A surface made largely of polar and charged side chains offers a binder little greasy area to bury, and each hydrogen bond formed there has to compete with water. This is the problem posed by a site on CopZ, a bacterial copper chaperone, where a helix lies beside a strand. The binder here is a nanobody.

Target sequence: MTKTYNITGMKCQGCVNTVTEKLSAVKGVDKVQVDLENKQVTIEGKPWKWSLKRALKGTKFELGDEI

Starting nanobody: QVQLVESGGGLVQPGGSLRLSCAASGSIFSMNIIGWYRQAPGKQRELVAHISSYGRTAYADSVKGRFTISRDNAKNTVYLQMNSLKPEDTAVYYCNEITYYLARITADDVPEYASWGQGTQVTVSS

Modelled complex:
Amino acid sequence: MTKTYNITGMKCQGCVNTVTEKLSAVKGVDKVQVDLENKQVTIEGKPWKWSLKRALKGTKFELGDEI
Amino acid sequence: QVQLVESGGGLVQPGGSLRLSCAASGSIFSMNIIGWYRQAPGKQRELVAHISSYGRTAYADSVKGRFTISRDNAKNTVYLQMNSLKPEDTAVYYCNEITYYLARITADDVPEYASWGQGTQVTVSS
């Protein structure tokens, strides 16, 4: 299952690295691909969206609506 | 544009060890994920291991437990320590940047649009 989400707060390559690290640690995530230009992240696997949001807690990044 | 250069290959007996180096011309922190690939004669190039900028790793099943990928940011270098080498590990080994993280490495993990270096030959033979 593949879903793409908007993501806010992401402005630089260091942000991409942090988002990748945080989301890759979520149970059920098989692939994480971040698109800095379009402010989007694509997730493969079966994670709960709530778990993805929780992984970004404490950062300036917020996971938005599914596209 | 950061260039990556592979080195450290050679001829080794079965059961032997080699350490490959992937040296960058600039800061490797600017790259999200770096992977080691290999291509044996007559086979497609395959991803064998990758490491993220913060040290998360993954391995193909065929090398798990034998190969270790590591990262030295101060030297802008990623290493592949290869132990317990088998004739099946004979290949040209390449490193490259990966724009995505994979939890499990499978057969379809080679980006077609990436540019590749010359690689470093590893030959496991008596």

All the structures and outcomes described come from computational predictions of the binding interface, and none is measured. Numbering runs sequentially along each chain, without an antibody scheme. Target residues are always marked as such or as belonging to CopZ, and all others are the nanobody's.

At the start, the CDR1 and CDR2 loops meet the helix, with Phe29, Asn32, Tyr54 and Arg56 spread between CopZ Asn17 and Ala25. In CDR3, Tyr100 to Ala103 run along the strand from CopZ Asp30 to Gln33. Each candidate is built on, and compared with, the best design so far, called the current lead.

What does p.Tyr101Gln do in CDR3?

Prediction: The candidate is a poorer predicted binder than the starting design. Tyr101 rests against CopZ Ser24 while its backbone hydrogen-bonds to that of CopZ Val32. Glutamine could make the same backbone bond, so the missing ring may be what matters, but the model finds no reliable placement from which to read new contacts.

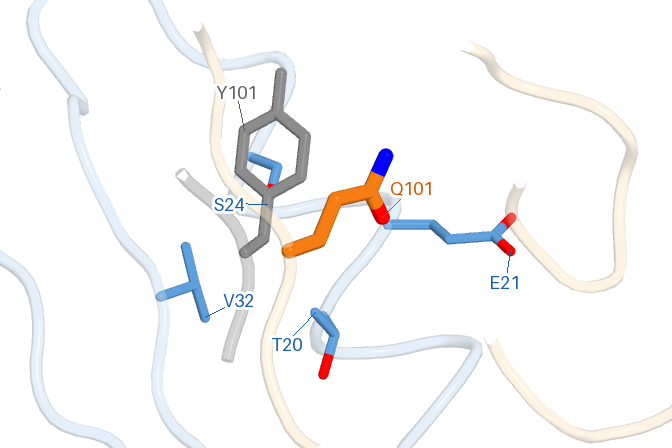
The p.Tyr101Gln site near CopZ Thr20, Glu21, Ser24 and Val32, with the old side chain in gray, the new one in orange and target residues in blue. Only one of the repeated predictions is pictured each time, with dashes for its possible hydrogen bonds; the text follows the consensus of the predictions, so the two can differ.

How does p.Tyr54Leu + p.Tyr100Gln fare?

Prediction: This pair makes a poorer predicted binder, and the starting design stays. Tyr54 lies against CopZ Asn17 and Glu21, and Tyr100 against CopZ Lys31 and Gln33. Both flat rings go at once and the resulting complex is uncertain, so the cost cannot be divided between them.

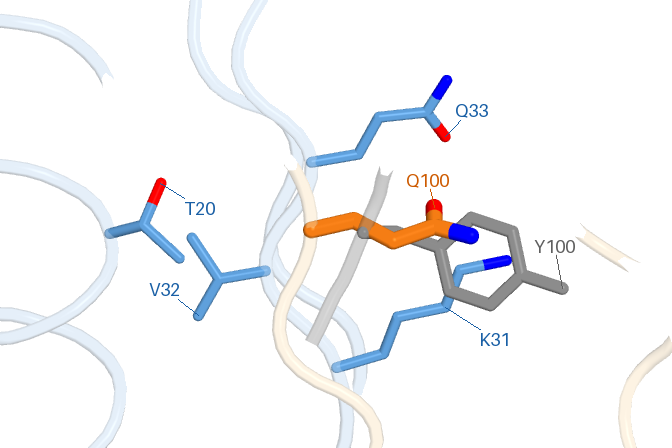
The p.Tyr100Gln mutation with CopZ Thr20, Lys31, Val32 and Gln33.

What follows from p.Tyr101Trp?

Prediction: A better predicted binder results and becomes the current lead. Tryptophan keeps both the contact with CopZ Ser24 and the backbone bond to CopZ Val32, and it now also packs against that valine. The larger ring probably fills more of the space between helix and strand, reaching one of the site's few nonpolar residues.

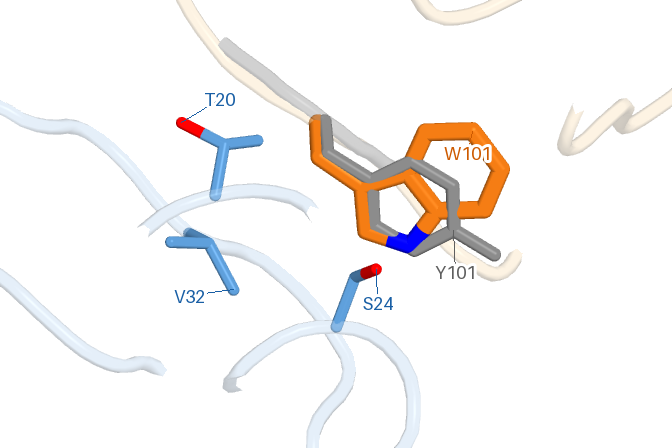
The p.Tyr101Trp mutation beside CopZ Thr20, Ser24 and Val32.

With Trp101 in place, what comes of p.Tyr100His + p.Ala103Pro?

Prediction: It is a far poorer predicted binder. In the current lead, Tyr100 covers CopZ Lys31 and Gln33, and Ala103 pairs backbone to backbone with CopZ Asp30. Histidine offers a smaller ring, while proline lacks an amide hydrogen and restricts the backbone. Either could upset the strand pairing, though no dependable complex emerges to show it.

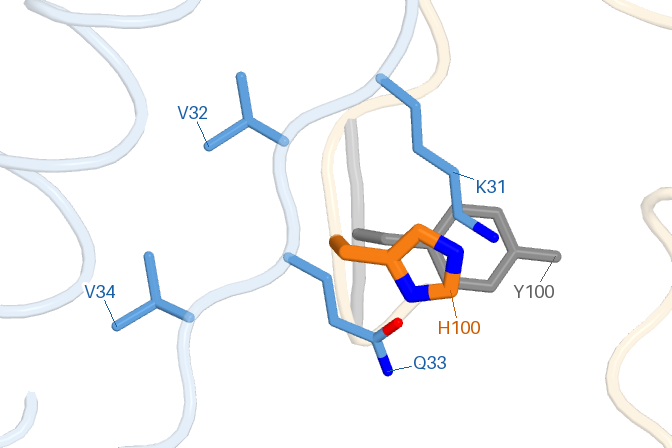
The p.Tyr100His mutation, overlaid on the earlier design's pose, with CopZ Lys31, Val32, Gln33 and Val34.

What happens with p.Tyr54Asn + p.Ala103Gly?

Prediction: The result is a much poorer predicted binder. In the current lead, Tyr54 touches CopZ Asn17 and Glu21 and also hydrogen-bonds to CopZ Thr18. Asparagine may be too short to do the same, and glycine may loosen the backbone that meets CopZ Asp30. Both ideas are tentative, because the candidate's position on the target is unresolved.

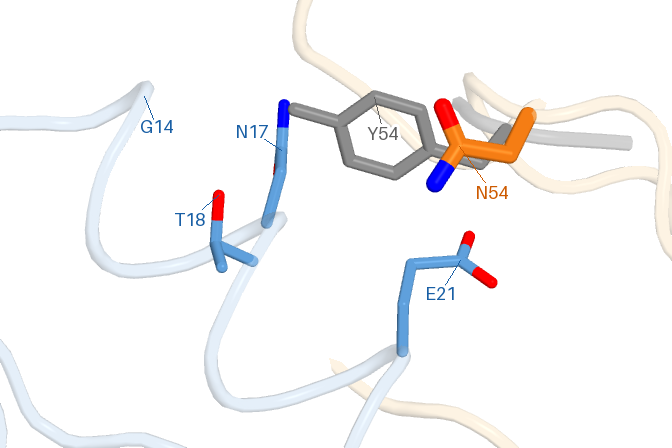
The p.Tyr54Asn mutation near CopZ Gly14, Asn17, Thr18 and Glu21.

Where does p.Tyr54Ile + p.Leu102Phe leave the design?

Prediction: It leaves a far poorer predicted binder. Isoleucine removes the ring and hydroxyl that Tyr54 presents to the helix, and phenylalanine adds bulk where Leu102 leans on CopZ Lys31. With no trustworthy model of the new interface, neither mutation can be singled out.

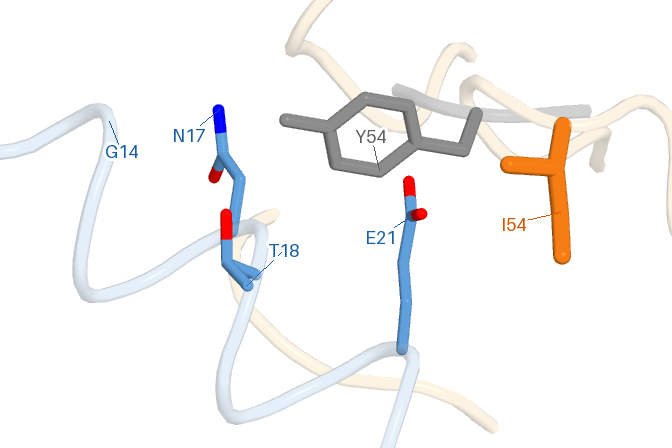
The p.Tyr54Ile mutation alongside CopZ Gly14, Asn17, Thr18 and Glu21.

What is the effect of p.Ile98Met + p.Leu102Thr in CDR3?

Prediction: The candidate is a better predicted binder, and both mutations are carried forward. Thr102 still lies against CopZ Lys31, as leucine does, and adds a hydrogen bond to the backbone of CopZ Asp30. Further along the loop, Asp109 gains a salt bridge to CopZ Lys31. A small polar residue plausibly suits this charged strand. Position 98 has no lasting target contact before or after, but methionine could influence the loop's shape, so the gain belongs to the pair.

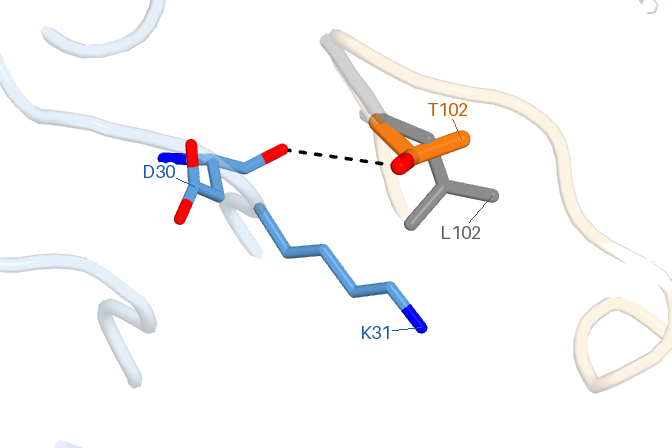
The p.Leu102Thr mutation next to CopZ Asp30 and Lys31.

How does p.Ile33Ser + p.Asp109Ala compare?

Prediction: Against the current lead, it is a far poorer predicted binder. Alanine cannot form the salt bridge that Asp109 makes with CopZ Lys31. Ile33 in CDR1 only grazes CopZ Thr20, though it may support the nanobody's own structure. The binding arrangement becomes uncertain, and either mutation could be responsible.

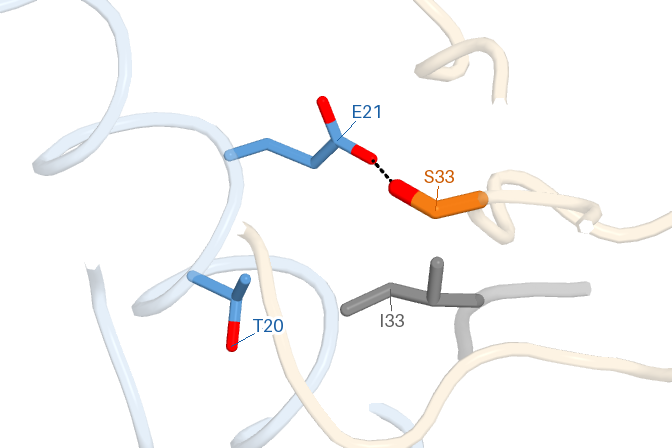
The p.Ile33Ser mutation with CopZ Thr20 and Glu21.

What does p.Ser53Thr + p.Tyr54Glu do in CDR2?

Prediction: Together they give a much poorer predicted binder. Thr53 still touches CopZ Asn17 but lacks serine's hydrogen bond to it. Glu54 gives up tyrosine's contacts with CopZ Asn17 and Thr18 and sits against CopZ Glu21, where the like charges probably repel. Nearby, Asn32 loses its hold on CopZ Asn17 and Thr20, so the disturbance extends into CDR1.

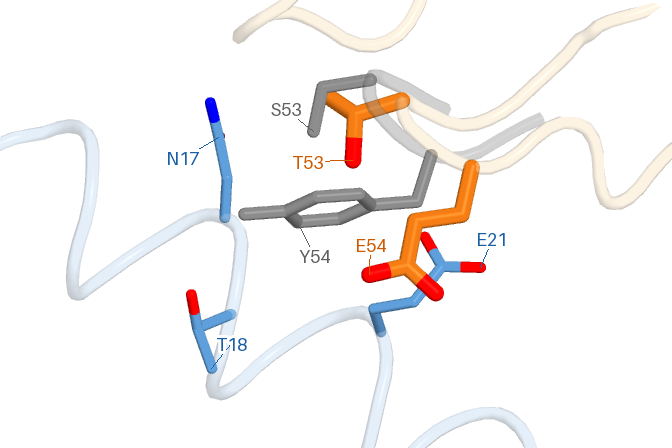
The p.Ser53Thr + p.Tyr54Glu pair near CopZ Asn17, Thr18 and Glu21.

And what of p.Trp101Asn + p.Thr102Lys?

Prediction: This is a far poorer predicted binder. In the current lead, Trp101 spans CopZ Thr20, Ser24 and Val32, a reach that asparagine is unlikely to match. Lysine replaces the threonine bonded to CopZ Asp30 and could bring positive charge close to CopZ Lys31. The model cannot place the candidate reliably, so both explanations are inferences.

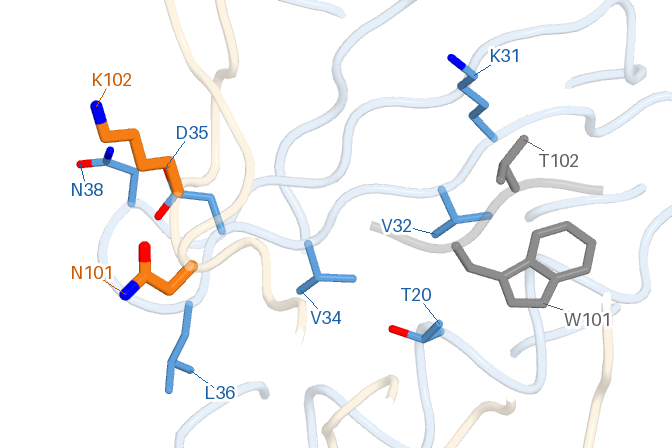
The p.Trp101Asn + p.Thr102Lys pair, overlaid on the earlier design's pose, with target residues including Thr20, Lys31, Val32 and Val34.

What results from p.Asn32Gly + p.Tyr54Trp?

Prediction: The pair yields a better predicted binder, which takes over as the current lead. Trp54 lies across CopZ Thr20 and Glu21, whereas tyrosine meets CopZ Asn17, Thr18 and Glu21. Gly32 only brushes CopZ Asn17 and loses asparagine's hydrogen bond to CopZ Thr20. Ser53 also lets go of CopZ Asn17, and Arg56 of CopZ Glu21. A broad ring on the helix may outweigh these losses, perhaps with glycine making room, but neither mutation is tested alone.

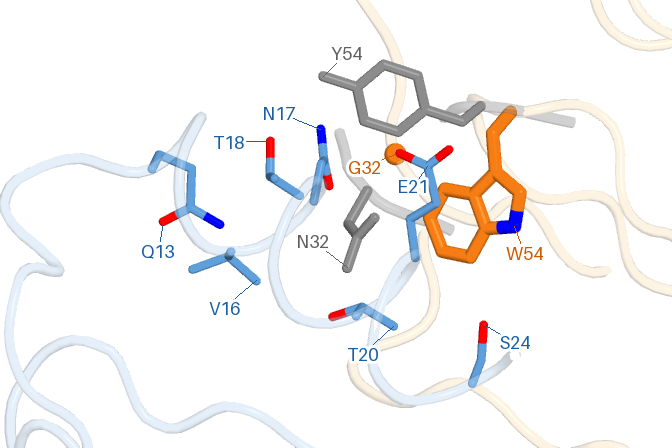
The p.Asn32Gly + p.Tyr54Trp pair with target residues including Asn17, Thr18, Thr20 and Glu21.

How does the design respond to p.Tyr113Gly + p.Ala114Ser?

Prediction: It is a comparable predicted binder, and the current lead is retained. These positions late in CDR3 make no consistent contact with the target in either form, which fits their tolerance. Thr99 picks up a hydrogen bond to CopZ Gln33 without a clear overall benefit.

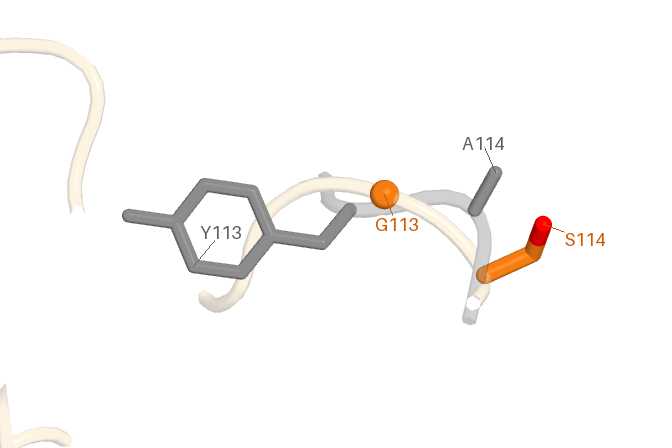
The p.Tyr113Gly + p.Ala114Ser pair, with no target residue near enough to be drawn.

What happens with p.Ile33Ser + p.Ala114Ser?

Prediction: A far poorer predicted binder emerges. Position 33 loses its faint contact with CopZ Thr20, and position 114 stays out of the interface. The contacts do not explain so large a drop. Since Ser114 is tolerated in the preceding candidate, suspicion falls on Ser33.

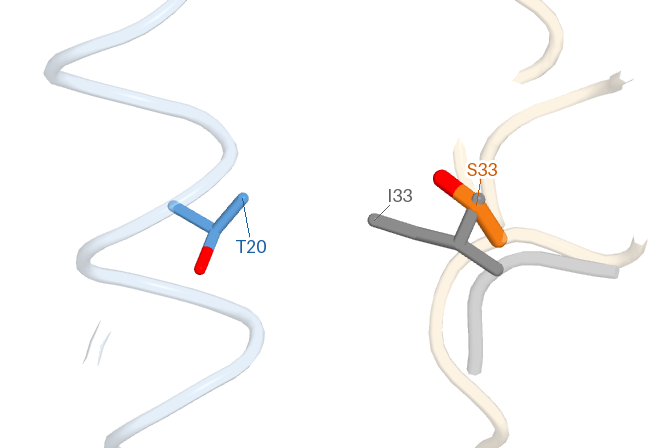
The p.Ile33Ser mutation near CopZ Thr20.

What does p.Tyr100Trp do on its own?

Prediction: This single mutation makes a much poorer predicted binder. Tyrosine contacts both CopZ Lys31 and Gln33, while tryptophan keeps only the glutamine, and neighbouring Trp101 loses touch with CopZ Thr20. The larger ring seems to fit this part of the strand badly and to shift the loop, even though the same exchange helps at position 101.

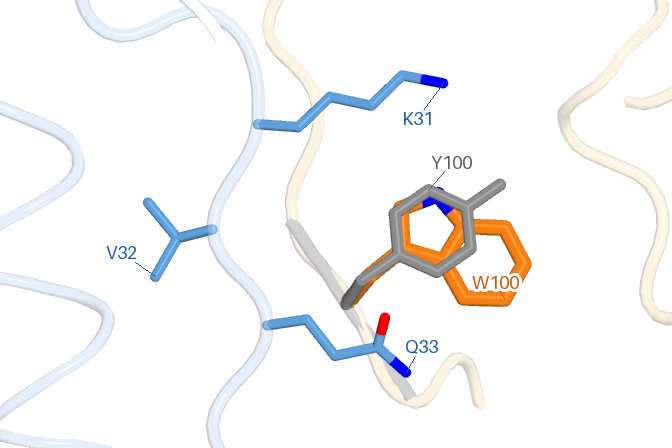
The p.Tyr100Trp mutation beside CopZ Lys31, Val32 and Gln33.

How does p.Ile33Ser + p.Tyr113Gly fare?

Prediction: It too is a far poorer predicted binder. The slight contact with CopZ Thr20 disappears, position 113 remains unengaged, and Met31 gains a backbone hydrogen bond to CopZ Asn17. Every candidate carrying Ser33 drops sharply whatever its partner mutation, which suggests that isoleucine supports the binding loops from within the nanobody.

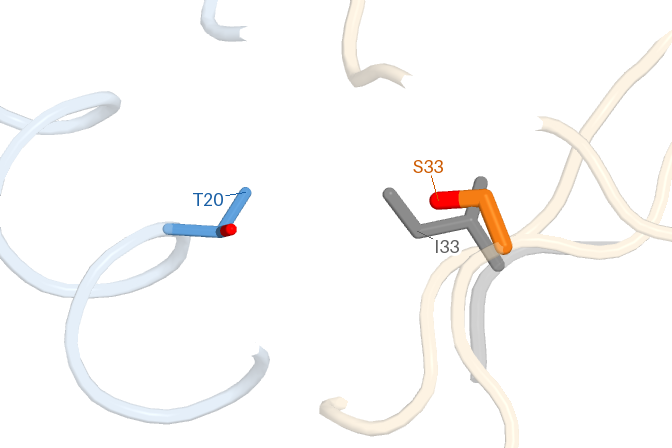
A view of p.Ile33Ser together with CopZ Thr20.

What comes of p.Tyr100Phe + p.Thr102Asp?

Prediction: The candidate is a much poorer predicted binder. Phenylalanine removes the hydroxyl from the ring that lies over CopZ Lys31 and Gln33. Aspartate lacks threonine's hydroxyl and puts negative charge at a position adjoining CopZ Asp30. Repulsion is plausible, but the complex is too uncertain to confirm it or to clear phenylalanine.

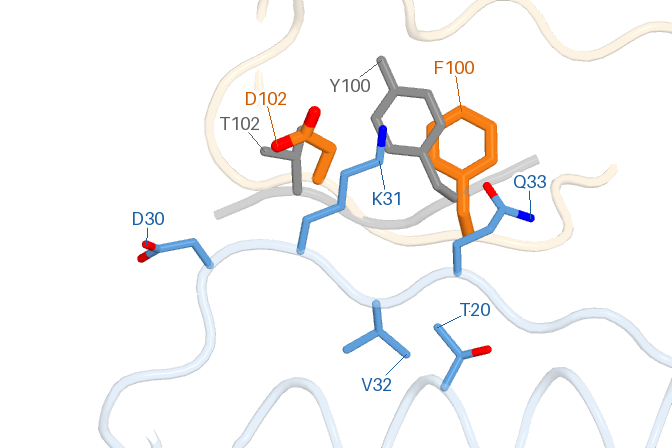
The p.Tyr100Phe + p.Thr102Asp pair with CopZ Thr20 and Asp30 through Gln33.

What is the outcome of p.Tyr100Thr + p.Ala103Val?

Prediction: These mutations produce a far poorer predicted binder. Threonine offers CopZ Lys31 and Gln33 much less surface than tyrosine does, and branched valine may crowd the spot where Ala103 pairs with CopZ Asp30. No convincing bound arrangement is found, and the two effects remain entangled.

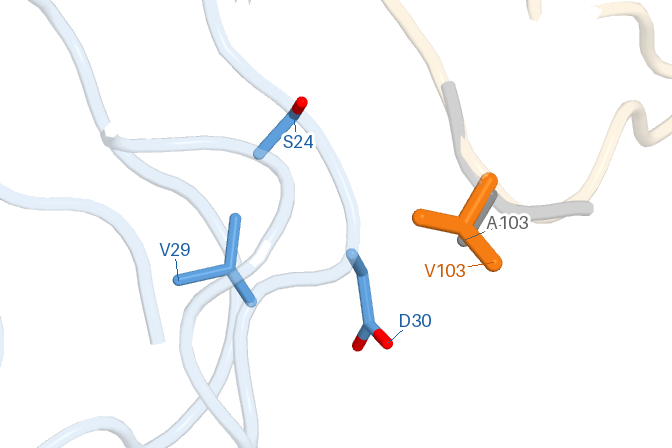
The p.Ala103Val mutation near CopZ Ser24, Val29 and Asp30.

How does p.Gly32Lys + p.Trp101Ile compare?

Prediction: It is a far poorer predicted binder than the current lead. There, Trp101 touches CopZ Thr20, Ser24, Asp30 and Lys31, a spread that isoleucine probably cannot cover. Lysine adds a long charged chain where Gly32 just reaches CopZ Asn17. The new contacts cannot be modelled with confidence, so either change may contribute.

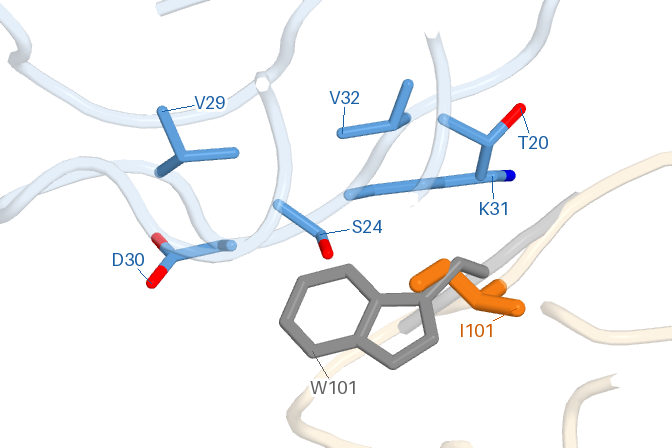
The p.Trp101Ile mutation among CopZ Thr20, Ser24 and Val29 through Val32.

The best design overall carries p.Asn32Gly + p.Tyr54Trp + p.Ile98Met + p.Tyr101Trp + p.Leu102Thr. It is a far better predicted binder than the starting nanobody, and its interface is modelled with confidence.

Final sequence: QVQLVESGGGLVQPGGSLRLSCAASGSIFSMGIIGWYRQAPGKQRELVAHISSWGRTAYADSVKGRFTISRDNAKNTVYLQMNSLKPEDTAVYYCNEMTYWTARITADDVPEYASWGQGTQVTVSS

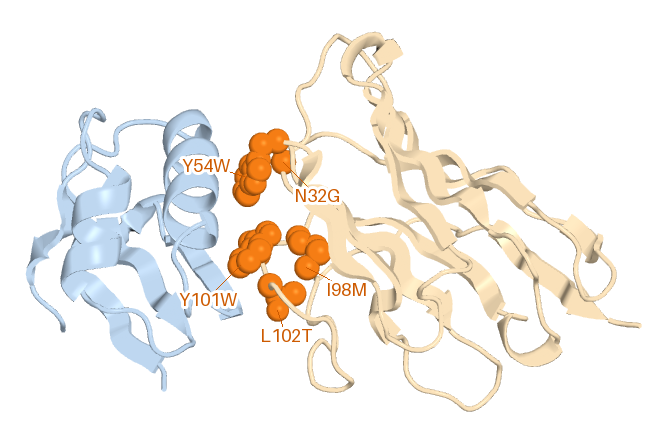
The whole final complex, with CopZ in pale blue, the nanobody in pale orange and the side chains that differ from the start as orange spheres.

Against this target, the predictions favor a CDR3 that pairs with the strand, through backbone hydrogen bonds from position 101 to CopZ Val32 and from position 103 to CopZ Asp30. Tryptophan at 101 bridges strand and helix and is the only gain traced to a single mutation. Tyrosine is preferred at 100, over CopZ Lys31 and Gln33. With less certainty, since the evidence comes from paired mutations, they favor a small hydroxyl-bearing threonine at 102, alanine at 103, and aspartate at 109 to meet CopZ Lys31.

On the helix, they favor a broad aromatic residue at 54, best as tryptophan over CopZ Thr20 and Glu21 together with glycine at 32, while Arg56 supplies hydrogen bonds to CopZ Ser24. Hydrophobic Ile33 appears worth keeping despite its minimal target contact, whereas 113 and 114 tolerate the pair of changes tried.

The predictions argue against tryptophan at 100, serine at 33, and giving up the rings at 54, 100 or 101. Candidates that place an acid beside CopZ Glu21, put either charge at 102, or replace Ala103 with proline, glycine or valine are also far poorer predicted binders, although each carries a second mutation that may share the blame.